Side-chain replacements in a minibinder against a Clostridioides difficile exonuclease

The starting design was a helical minibinder of 73 residues that lay against an exonuclease from Clostridioides difficile, using its second, third and fourth helices. All structures and binding effects described here were computed, and none was measured.

Target sequence: MDNIISVLNDVVFLDIEVSGLDCLNSEILEVGAVKVKDWKIYTYESLIKNKFEVPVEVFSVCKNLDKNDLEIANEIELVEDRLVNFVEDSFIICHDLSLKKKFFEYHMPKLKNKFIDLIELAVILEPYHKDYSLEYLKNTLTNCNSKVENRALSDAIDIINIVNCLLVKFNNYEKNYFGAIEF

Starting design: MTKEEIIERMLDGDMTVEEAARARLRAMREGATGEKELRFVREVERLADEVFANVPPEQNDEGQREALRALLR

Folding the sequences together gives this model.
Amino acid sequence: MDNIISVLNDVVFLDIEVSGLDCLNSEILEVGAVKVKDWKIYTYESLIKNKFEVPVEVFSVCKNLDKNDLEIANEIELVEDRLVNFVEDSFIICHDLSLKKKFFEYHMPKLKNKFIDLIELAVILEPYHKDYSLEYLKNTLTNCNSKVENRALSDAIDIINIVNCLLVKFNNYEKNYFGAIEF
Amino acid sequence: MTKEEIIERMLDGDMTVEEAARARLRAMREGATGEKELRFVREVERLADEVFANVPPEQNDEGQREALRALLR
């Protein structure tokens, strides 16, 4: 039986923020990734320079996202290269792949890693929730009742904390060791 | 059996939650391409056994159904 540290070691937890729902007509605006390796937390995050005007609604939903910061951000090609180097050969856990996988395929084709959807894990292990949104899972499983910020790194941190809570539910793992990763 | 077929059978009532979960986890284990992924999936399989031993065998609520539909999109 592996302990939780070995199960989550060097697994990557990834989120993106996008300018719309249609990957052909929308852009990736931010990436955020977390991994834990040998008891150390590693993160990567970057805004991505938009090529097209970003709908004003994005700035109201994504906490503290500044239009000017996007205009001076790195180009997607550089961010993709850095993300690929960060994830290495690991598999990636992401929330809601039905939307996000298309964005990776169209906008970051170098990212070839295997993905697992947190929604699927949560439905398998806790089939009784009233919804499987990131905010609901965060509030129900992690004892954190704050709203999600809709920022990529913050959401990636929520994902690893949720996964940790799912994994320790019926085990003798040391309680709360990855479940309350604070940044 | 594909992920989509399994999910569709769950939504139609042709598979129980346990049957569907076990079929998906088997497919994930068989499709795993590295030691990290395989280790993770095996741990999820072990935990699913505990869930099914401690949770009613069948529950259909709107949250689960919406999550299943999202996985099909």

Binder helix 3 ran across the site, placing Phe40 among the target's Leu8, Phe91, Ile93, Ile116, Leu121 and Val163. Nearby, binder Lys36 formed salt bridges with target Asp10 and Asp89, and binder Glu37 with target Lys114. Helix 2 covered the target helix bearing Glu120 and Ile124, while helix 4 met the target loop from Pro127 to Tyr132. Each variant was built on and compared with the current lead, the best design up to that point, which at first was the starting design.

1. Leu47Phe replaced a helix 3 leucine that rested against target Leu167. The predicted change in binding was a decrease. Phe47 met target Phe170 instead, while binder Glu43 lost its hydrogen bond to target Tyr173 and binder Val51 left target Leu125. The ring probably did not fit the leucine's space and disturbed its neighbors.

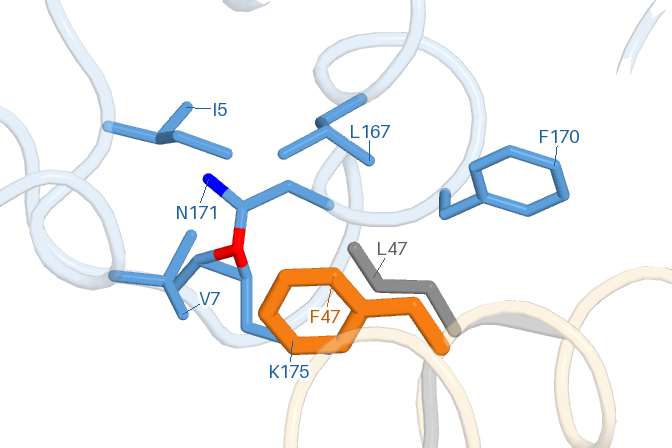
Leu47Phe near target Leu167 and Phe170, with the old binder laid onto the new pose, the old side chain in gray, the new one in orange and target residues in blue. Each close-up shows one of several predicted models, with close polar atoms joined by dashes; the text goes by what most predictions agree on, which may be fewer bonds.

2. Glu50Ala+Val55Gly changed a helix 3 glutamate lying against target Phe170 and a loop valine touching target Tyr128. In silico, the variant's affinity declined relative to the current lead. Neither new residue kept a steady contact with the target. Uncovering the aromatic rings may have been the cost, although the two replacements were not tested apart.

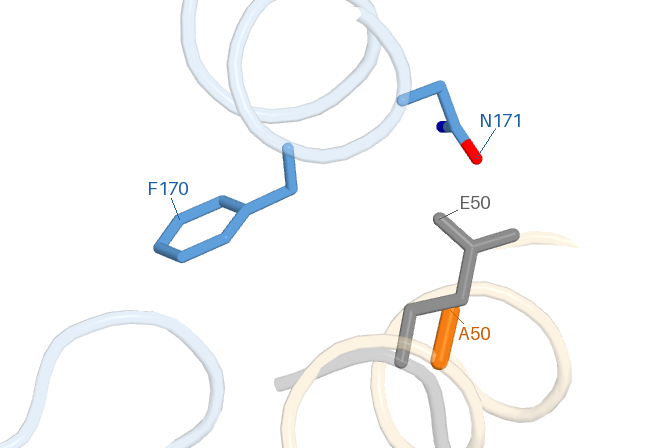
Glu50Ala beside target Phe170 and Asn171.

3. Glu37Ser+Gln64Ser replaced the helix 3 glutamate that touched target Phe91 and paired with target Lys114, and a helix 4 glutamine hydrogen-bonded to the backbone of target Pro127. As a result, much of the predicted affinity was lost. Ser64 preserved the backbone bond and Ser37 still touched Phe91, but Lys114 lost both the salt bridge and its hydrogen bond to the backbone of binder Gly31. Release of this lysine was a plausible cause, though Ser64 may also have contributed.

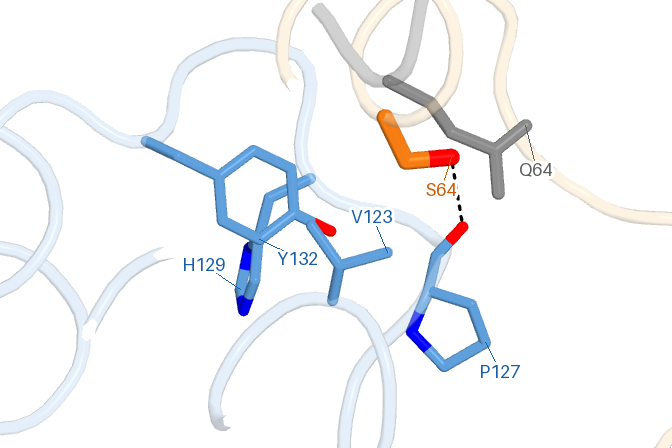
Gln64Ser with target Val123, Pro127, His129 and Tyr132.

4. Glu43Asp shortened a helix 3 side chain that touched target Val7 and hydrogen-bonded to target Tyr173. Due to this replacement, the modelled interaction was severely undermined. Asp43 stayed against Val7 without the hydrogen bond, and binder Arg39 and Phe40 lost contacts with target residues from Ser6 to Leu8. Because the charge was unchanged, the glutamate's reach appeared to matter.

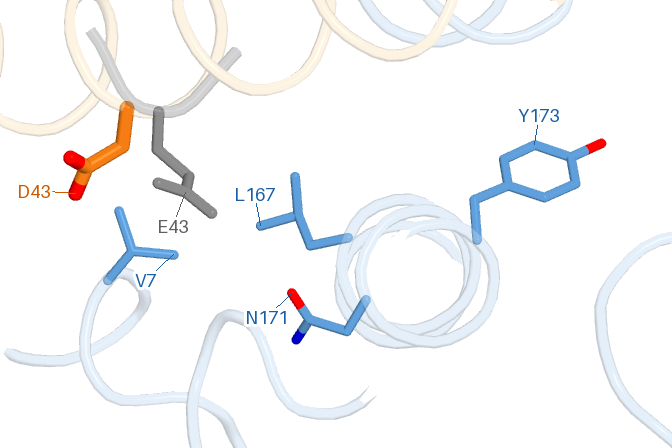
Glu43Asp with target Val7, Asn171 and Tyr173.

5. Val41Ala+Glu43Ala trimmed the same glutamate together with a helix 3 valine that only grazed target Ile116. The computed effect on binding was a large decrease. Ala41 had no steady partner, Ala43 kept only target Val7, and binder Phe40 drew away from target Leu8 and Val163. This again suggested a need for a long polar side chain at position 43, although the share due to Val41Ala was unknown.

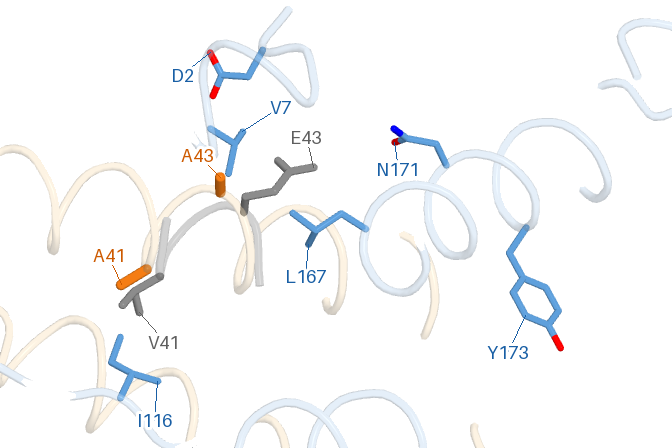
Val41Ala+Glu43Ala with target Val7, Ile116 and Tyr173.

6. Glu37Lys+Arg39Lys reversed the charge facing target Lys114 and replaced a helix 3 arginine that engaged target Asp2, Val7 and the Ser6 backbone. In silico, affinity fell far below that of the current lead. Lys39 kept the Asp2 salt bridge. Lys37 turned to target Asp10 and Asp89, while binder Lys36 lost its bridge to Asp10 and binder Gly31 its bond to Lys114. The adjacent binder lysines may have competed for one acidic patch, leaving Lys114 unpaired.

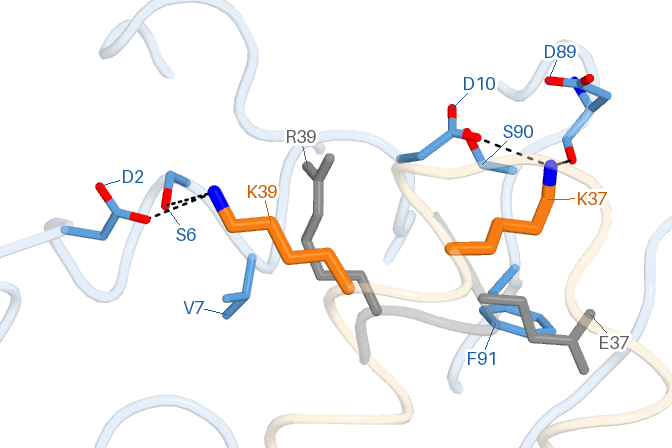
Glu37Lys+Arg39Lys with target Asp2, Ser6, Asp10, Asp89 and Phe91.

7. Phe52Tyr+Leu71Val altered a helix 3 ring that brushed target Ile124 and a helix 4 leucine lying against target Asp117, Ile119 and Glu120. As a result, predicted affinity was gained, and both replacements were carried forward in the current lead. Tyr52 hydrogen-bonded to the Ile124 backbone and rested on target Pro127, Val71 met target Tyr132, and binder Lys3 gained a salt bridge to Glu120. The added hydroxyl plausibly anchored a previously loose ring, but the gain could not be assigned to either replacement alone.

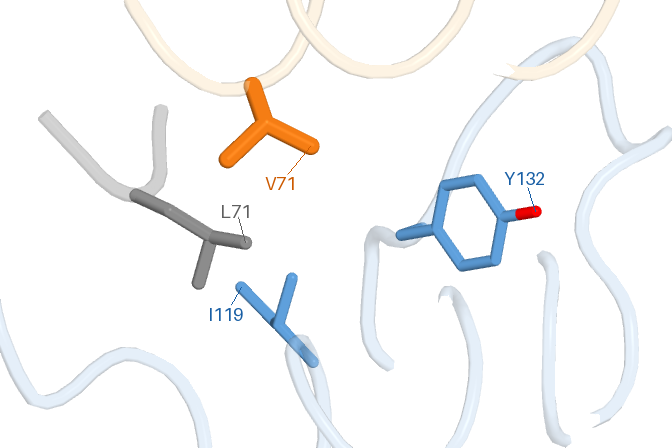
Leu71Val near target Ile119 and Tyr132, with the old binder laid onto the new pose.

8. Val44Ile+Tyr52Leu enlarged a helix 3 valine seated on target Leu121 and Leu125 and replaced the tyrosine bonded to the target's Ile124 backbone. Due to this pair, the predicted interaction was greatly weakened. Ile44 kept the valine's partners, whereas Leu52 only skimmed target Ile124 and Pro127. Loss of the tyrosine's contacts was a likely reason, though crowding at position 44 could not be excluded.

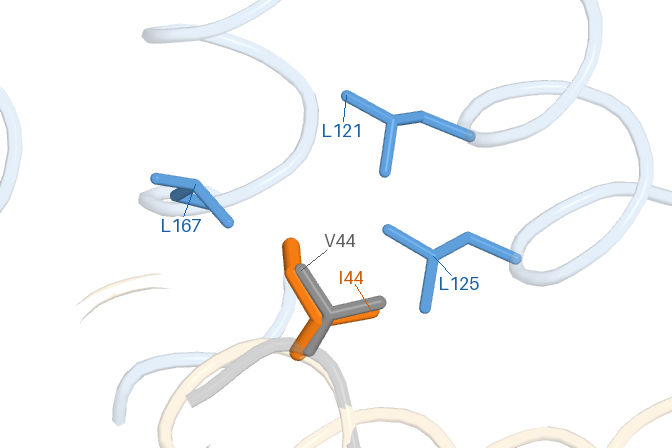
Val44Ile with target Leu121, Leu125 and Leu167.

9. Leu25Tyr+Arg46His changed a helix 2 leucine on target Ile124 and a helix 3 arginine hydrogen-bonded to target Asn171. The predicted change in binding was a steep decrease. Tyr25 remained on Ile124, His46 touched target Met1 in place of Asn171, and binder Val44 and Val51 both lost target Leu125. Either the bulkier ring or the missing hydrogen bond could have loosened helix 3.

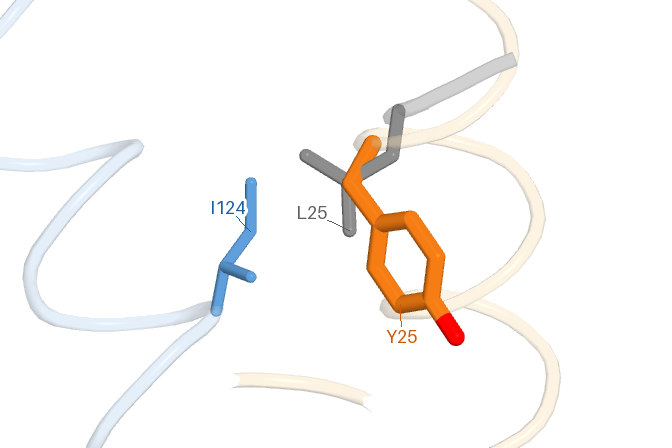
Leu25Tyr beside target Ile124.

10. Ala21Thr+Leu25Phe enlarged two helix 2 residues that both lay against target Ile124. In silico, the variant's affinity dropped sharply relative to the current lead. Both new side chains still touched Ile124, but binder Tyr52 lost its hydrogen bond to that residue's backbone. Together with the preceding variant, this suggested little spare room around Ile124.

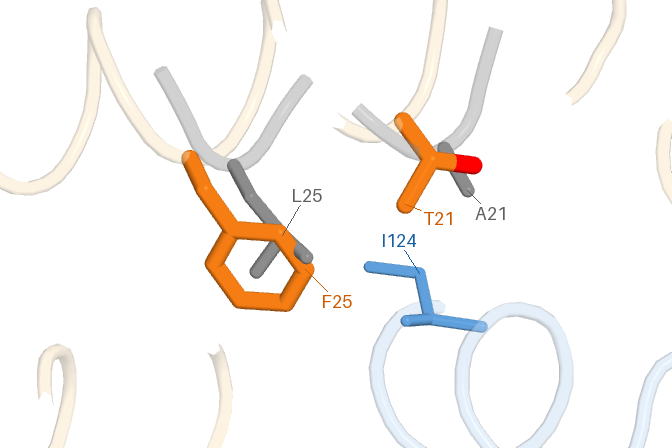
Ala21Thr+Leu25Phe around target Ile124.

11. Lys3Leu+Tyr52Met replaced the helix 1 lysine paired with target Glu120 and the tyrosine that engaged target Ile124 and Pro127. As a result, a large amount of computed affinity was lost. Leu3 touched Glu120 but could not complement its charge, and Met52 found no stable contact. Each replacement removed a polar interaction, so both may have contributed.

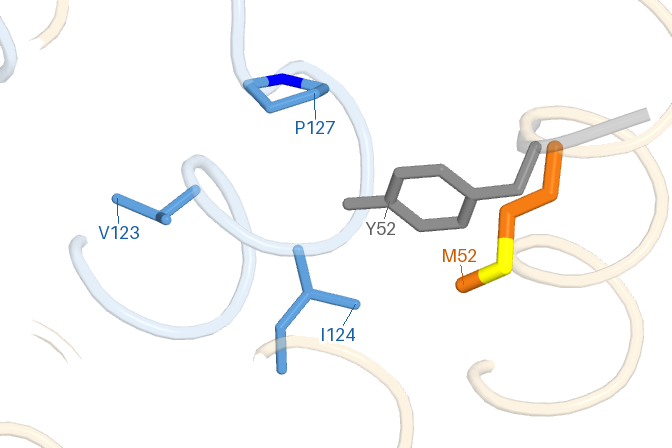
Tyr52Met with target Val123, Ile124 and Pro127.

12. Arg24Tyr+Tyr52Val exchanged the helix 2 arginine salt-bridged to target Glu120, along with the same tyrosine. Due to these replacements, the modelled interaction was strongly undermined. Tyr24 hydrogen-bonded to Glu120 and lay against it and target Ile124, while Val52 made no lasting contact. A neutral hydrogen bond was probably poor compensation for losing both the ion pair and the contacts of Tyr52.

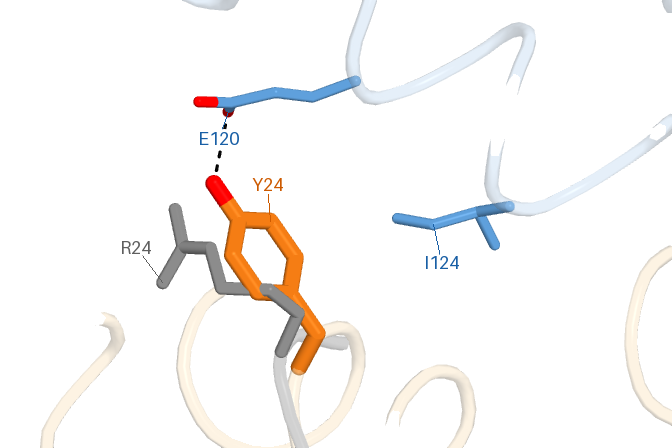
Arg24Tyr with target Glu120 and Ile124.

13. Glu37Asp shortened the glutamate that lay on target Phe91 and paired with target Lys114. The computed effect on binding was a decrease. Asp37 stayed on Phe91 and hydrogen-bonded to its backbone, but the Lys114 salt bridge disappeared, as did the bond from binder Gly31 to that lysine. The serine and lysine variants had shown the same losses, implying that the position needed both negative charge and sufficient length.

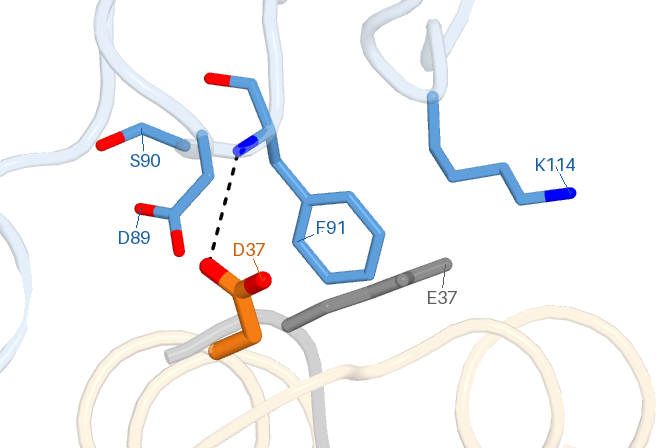
Glu37Asp with target Asp89, Ser90, Phe91 and Lys114.

14. Lys36Phe+Tyr52Phe replaced the helix 3 lysine that engaged target Asp10, Asp89, Ser90 and Phe91, and removed the hydroxyl bonded to target Ile124. In silico, affinity declined relative to the current lead. Phe36 lay against target Asn9 and Asp10 without the lysine's polar bonds, and Phe52 made only glancing contact with Ile124. A nonpolar ring seemed ill suited to these acidic loops, though its effect could not be separated from that of Tyr52Phe.

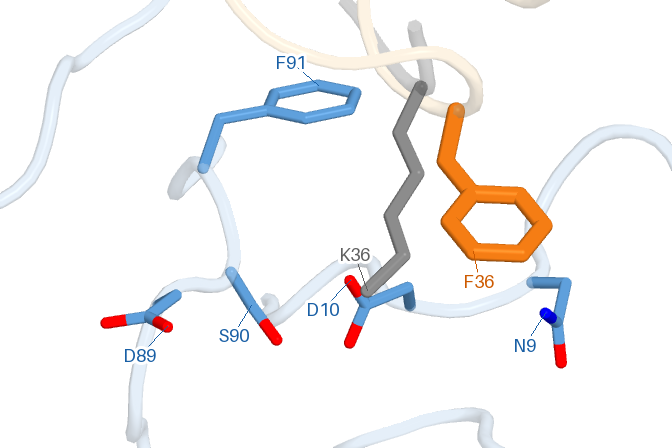
Lys36Phe with target Asn9, Asp10, Asp89 and Ser90.

15. Arg24Phe replaced only the arginine paired with target Glu120. As a result, predicted affinity was lost. Phe24 rested against Glu120 and target Ile124 but formed no salt bridge. As with tyrosine at this position, aromatic contact apparently did not make up for the missing positive charge.

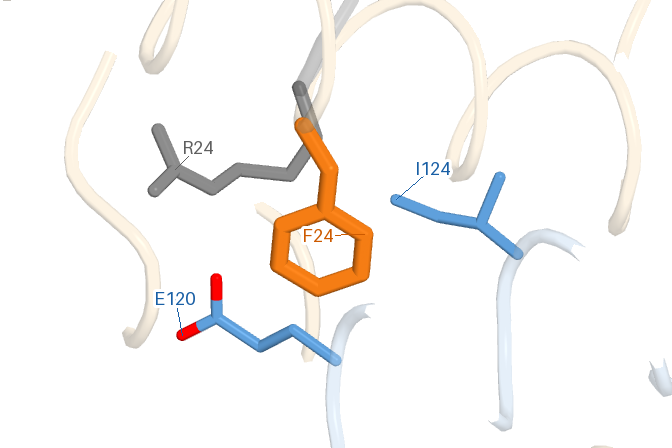
Arg24Phe with target Glu120 and Ile124.

16. Asn54Met changed a binder loop residue that had no steady contact with the target. The modelled interaction was essentially undisturbed by the replacement, which was not carried forward. Met54 reached target Phe170, but a flexible side chain on a loop may have added too little to matter.

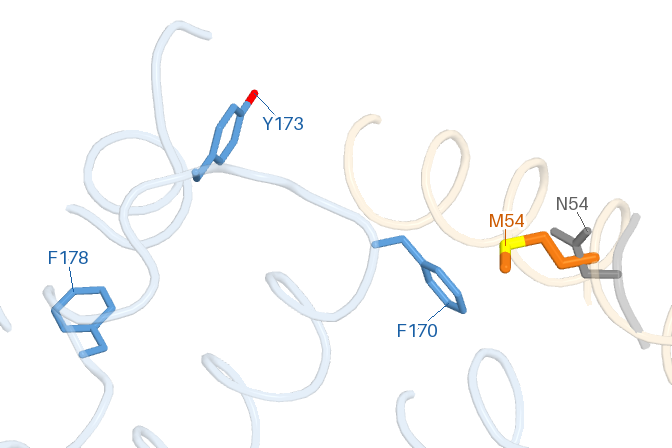
Asn54Met with target Phe170, Tyr173 and Phe178.

17. Ala67Ser added a hydroxyl to a helix 4 alanine that, in the current lead, only grazed target His129. Due to this replacement, the predicted interaction was greatly reinforced, and the variant became the current lead. Ser67 and binder Gln59 both came against target Tyr128, and binder Leu68 met target Tyr132. Helix 4 appeared to settle more fully onto the target loop, although the contacts did not explain why serine had this effect.

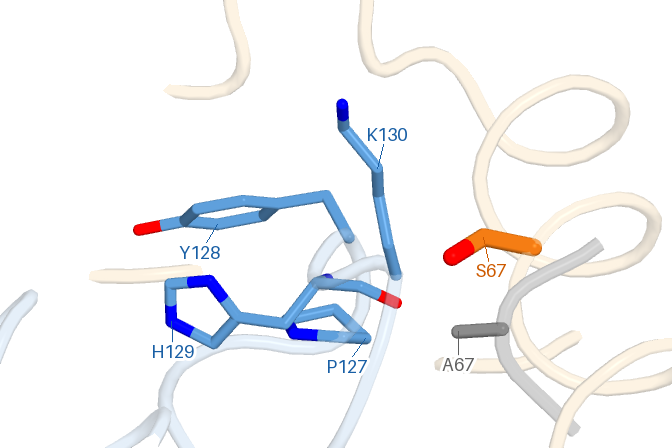
Ala67Ser near target Pro127, Tyr128, His129 and Lys130, with the old binder laid onto the new pose.

The best design overall carried Phe52Tyr+Ala67Ser+Leu71Val. It was predicted to bind far better than the starting design, and its interface was modelled with confidence.

Final design: MTKEEIIERMLDGDMTVEEAARARLRAMREGATGEKELRFVREVERLADEVYANVPPEQNDEGQRESLRAVLR

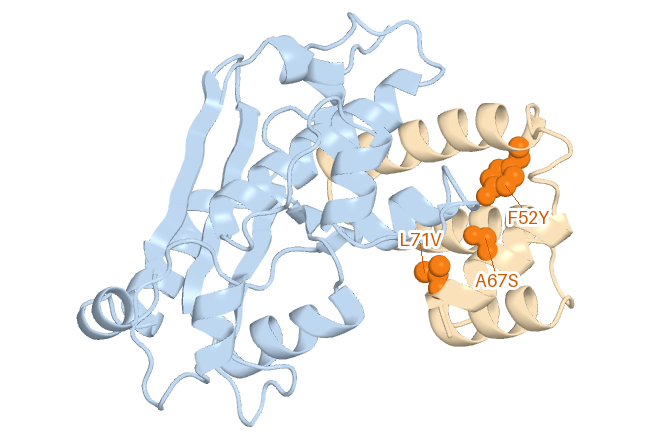
The final complex, with the target in pale blue, the binder in pale orange and the side chains changed by Phe52Tyr+Ala67Ser+Leu71Val as orange spheres.

The predictions favored a binder with a closely fitted nonpolar core bordered by specific polar contacts. Binder Phe40, Val44, Leu47 and Val51 formed that core on helix 3, although Phe40 and Val51 were never varied, and binder Ala21 and Leu25 covered target Ile124. At the border, single replacements supported a positive side chain at binder position 24 for target Glu120, a full-length glutamate at 37 for target Lys114, and another at 43 to reach target Tyr173 or, in the final design, Asn171. Paired replacements gave less direct support for lysine at 36, facing target Asp10 and Asp89, and for tyrosine at 52, bonding to the target's Ile124 backbone. Against the target loop from Pro127 to Tyr132, the predictions favored serine at binder position 67, with valine at 71 adopted only alongside Tyr52. They disfavored variants that added bulk to the core or around target Ile124, shortened the contacting glutamates, gave up the Tyr52 hydrogen bond, or traded salt bridges for nonpolar contact.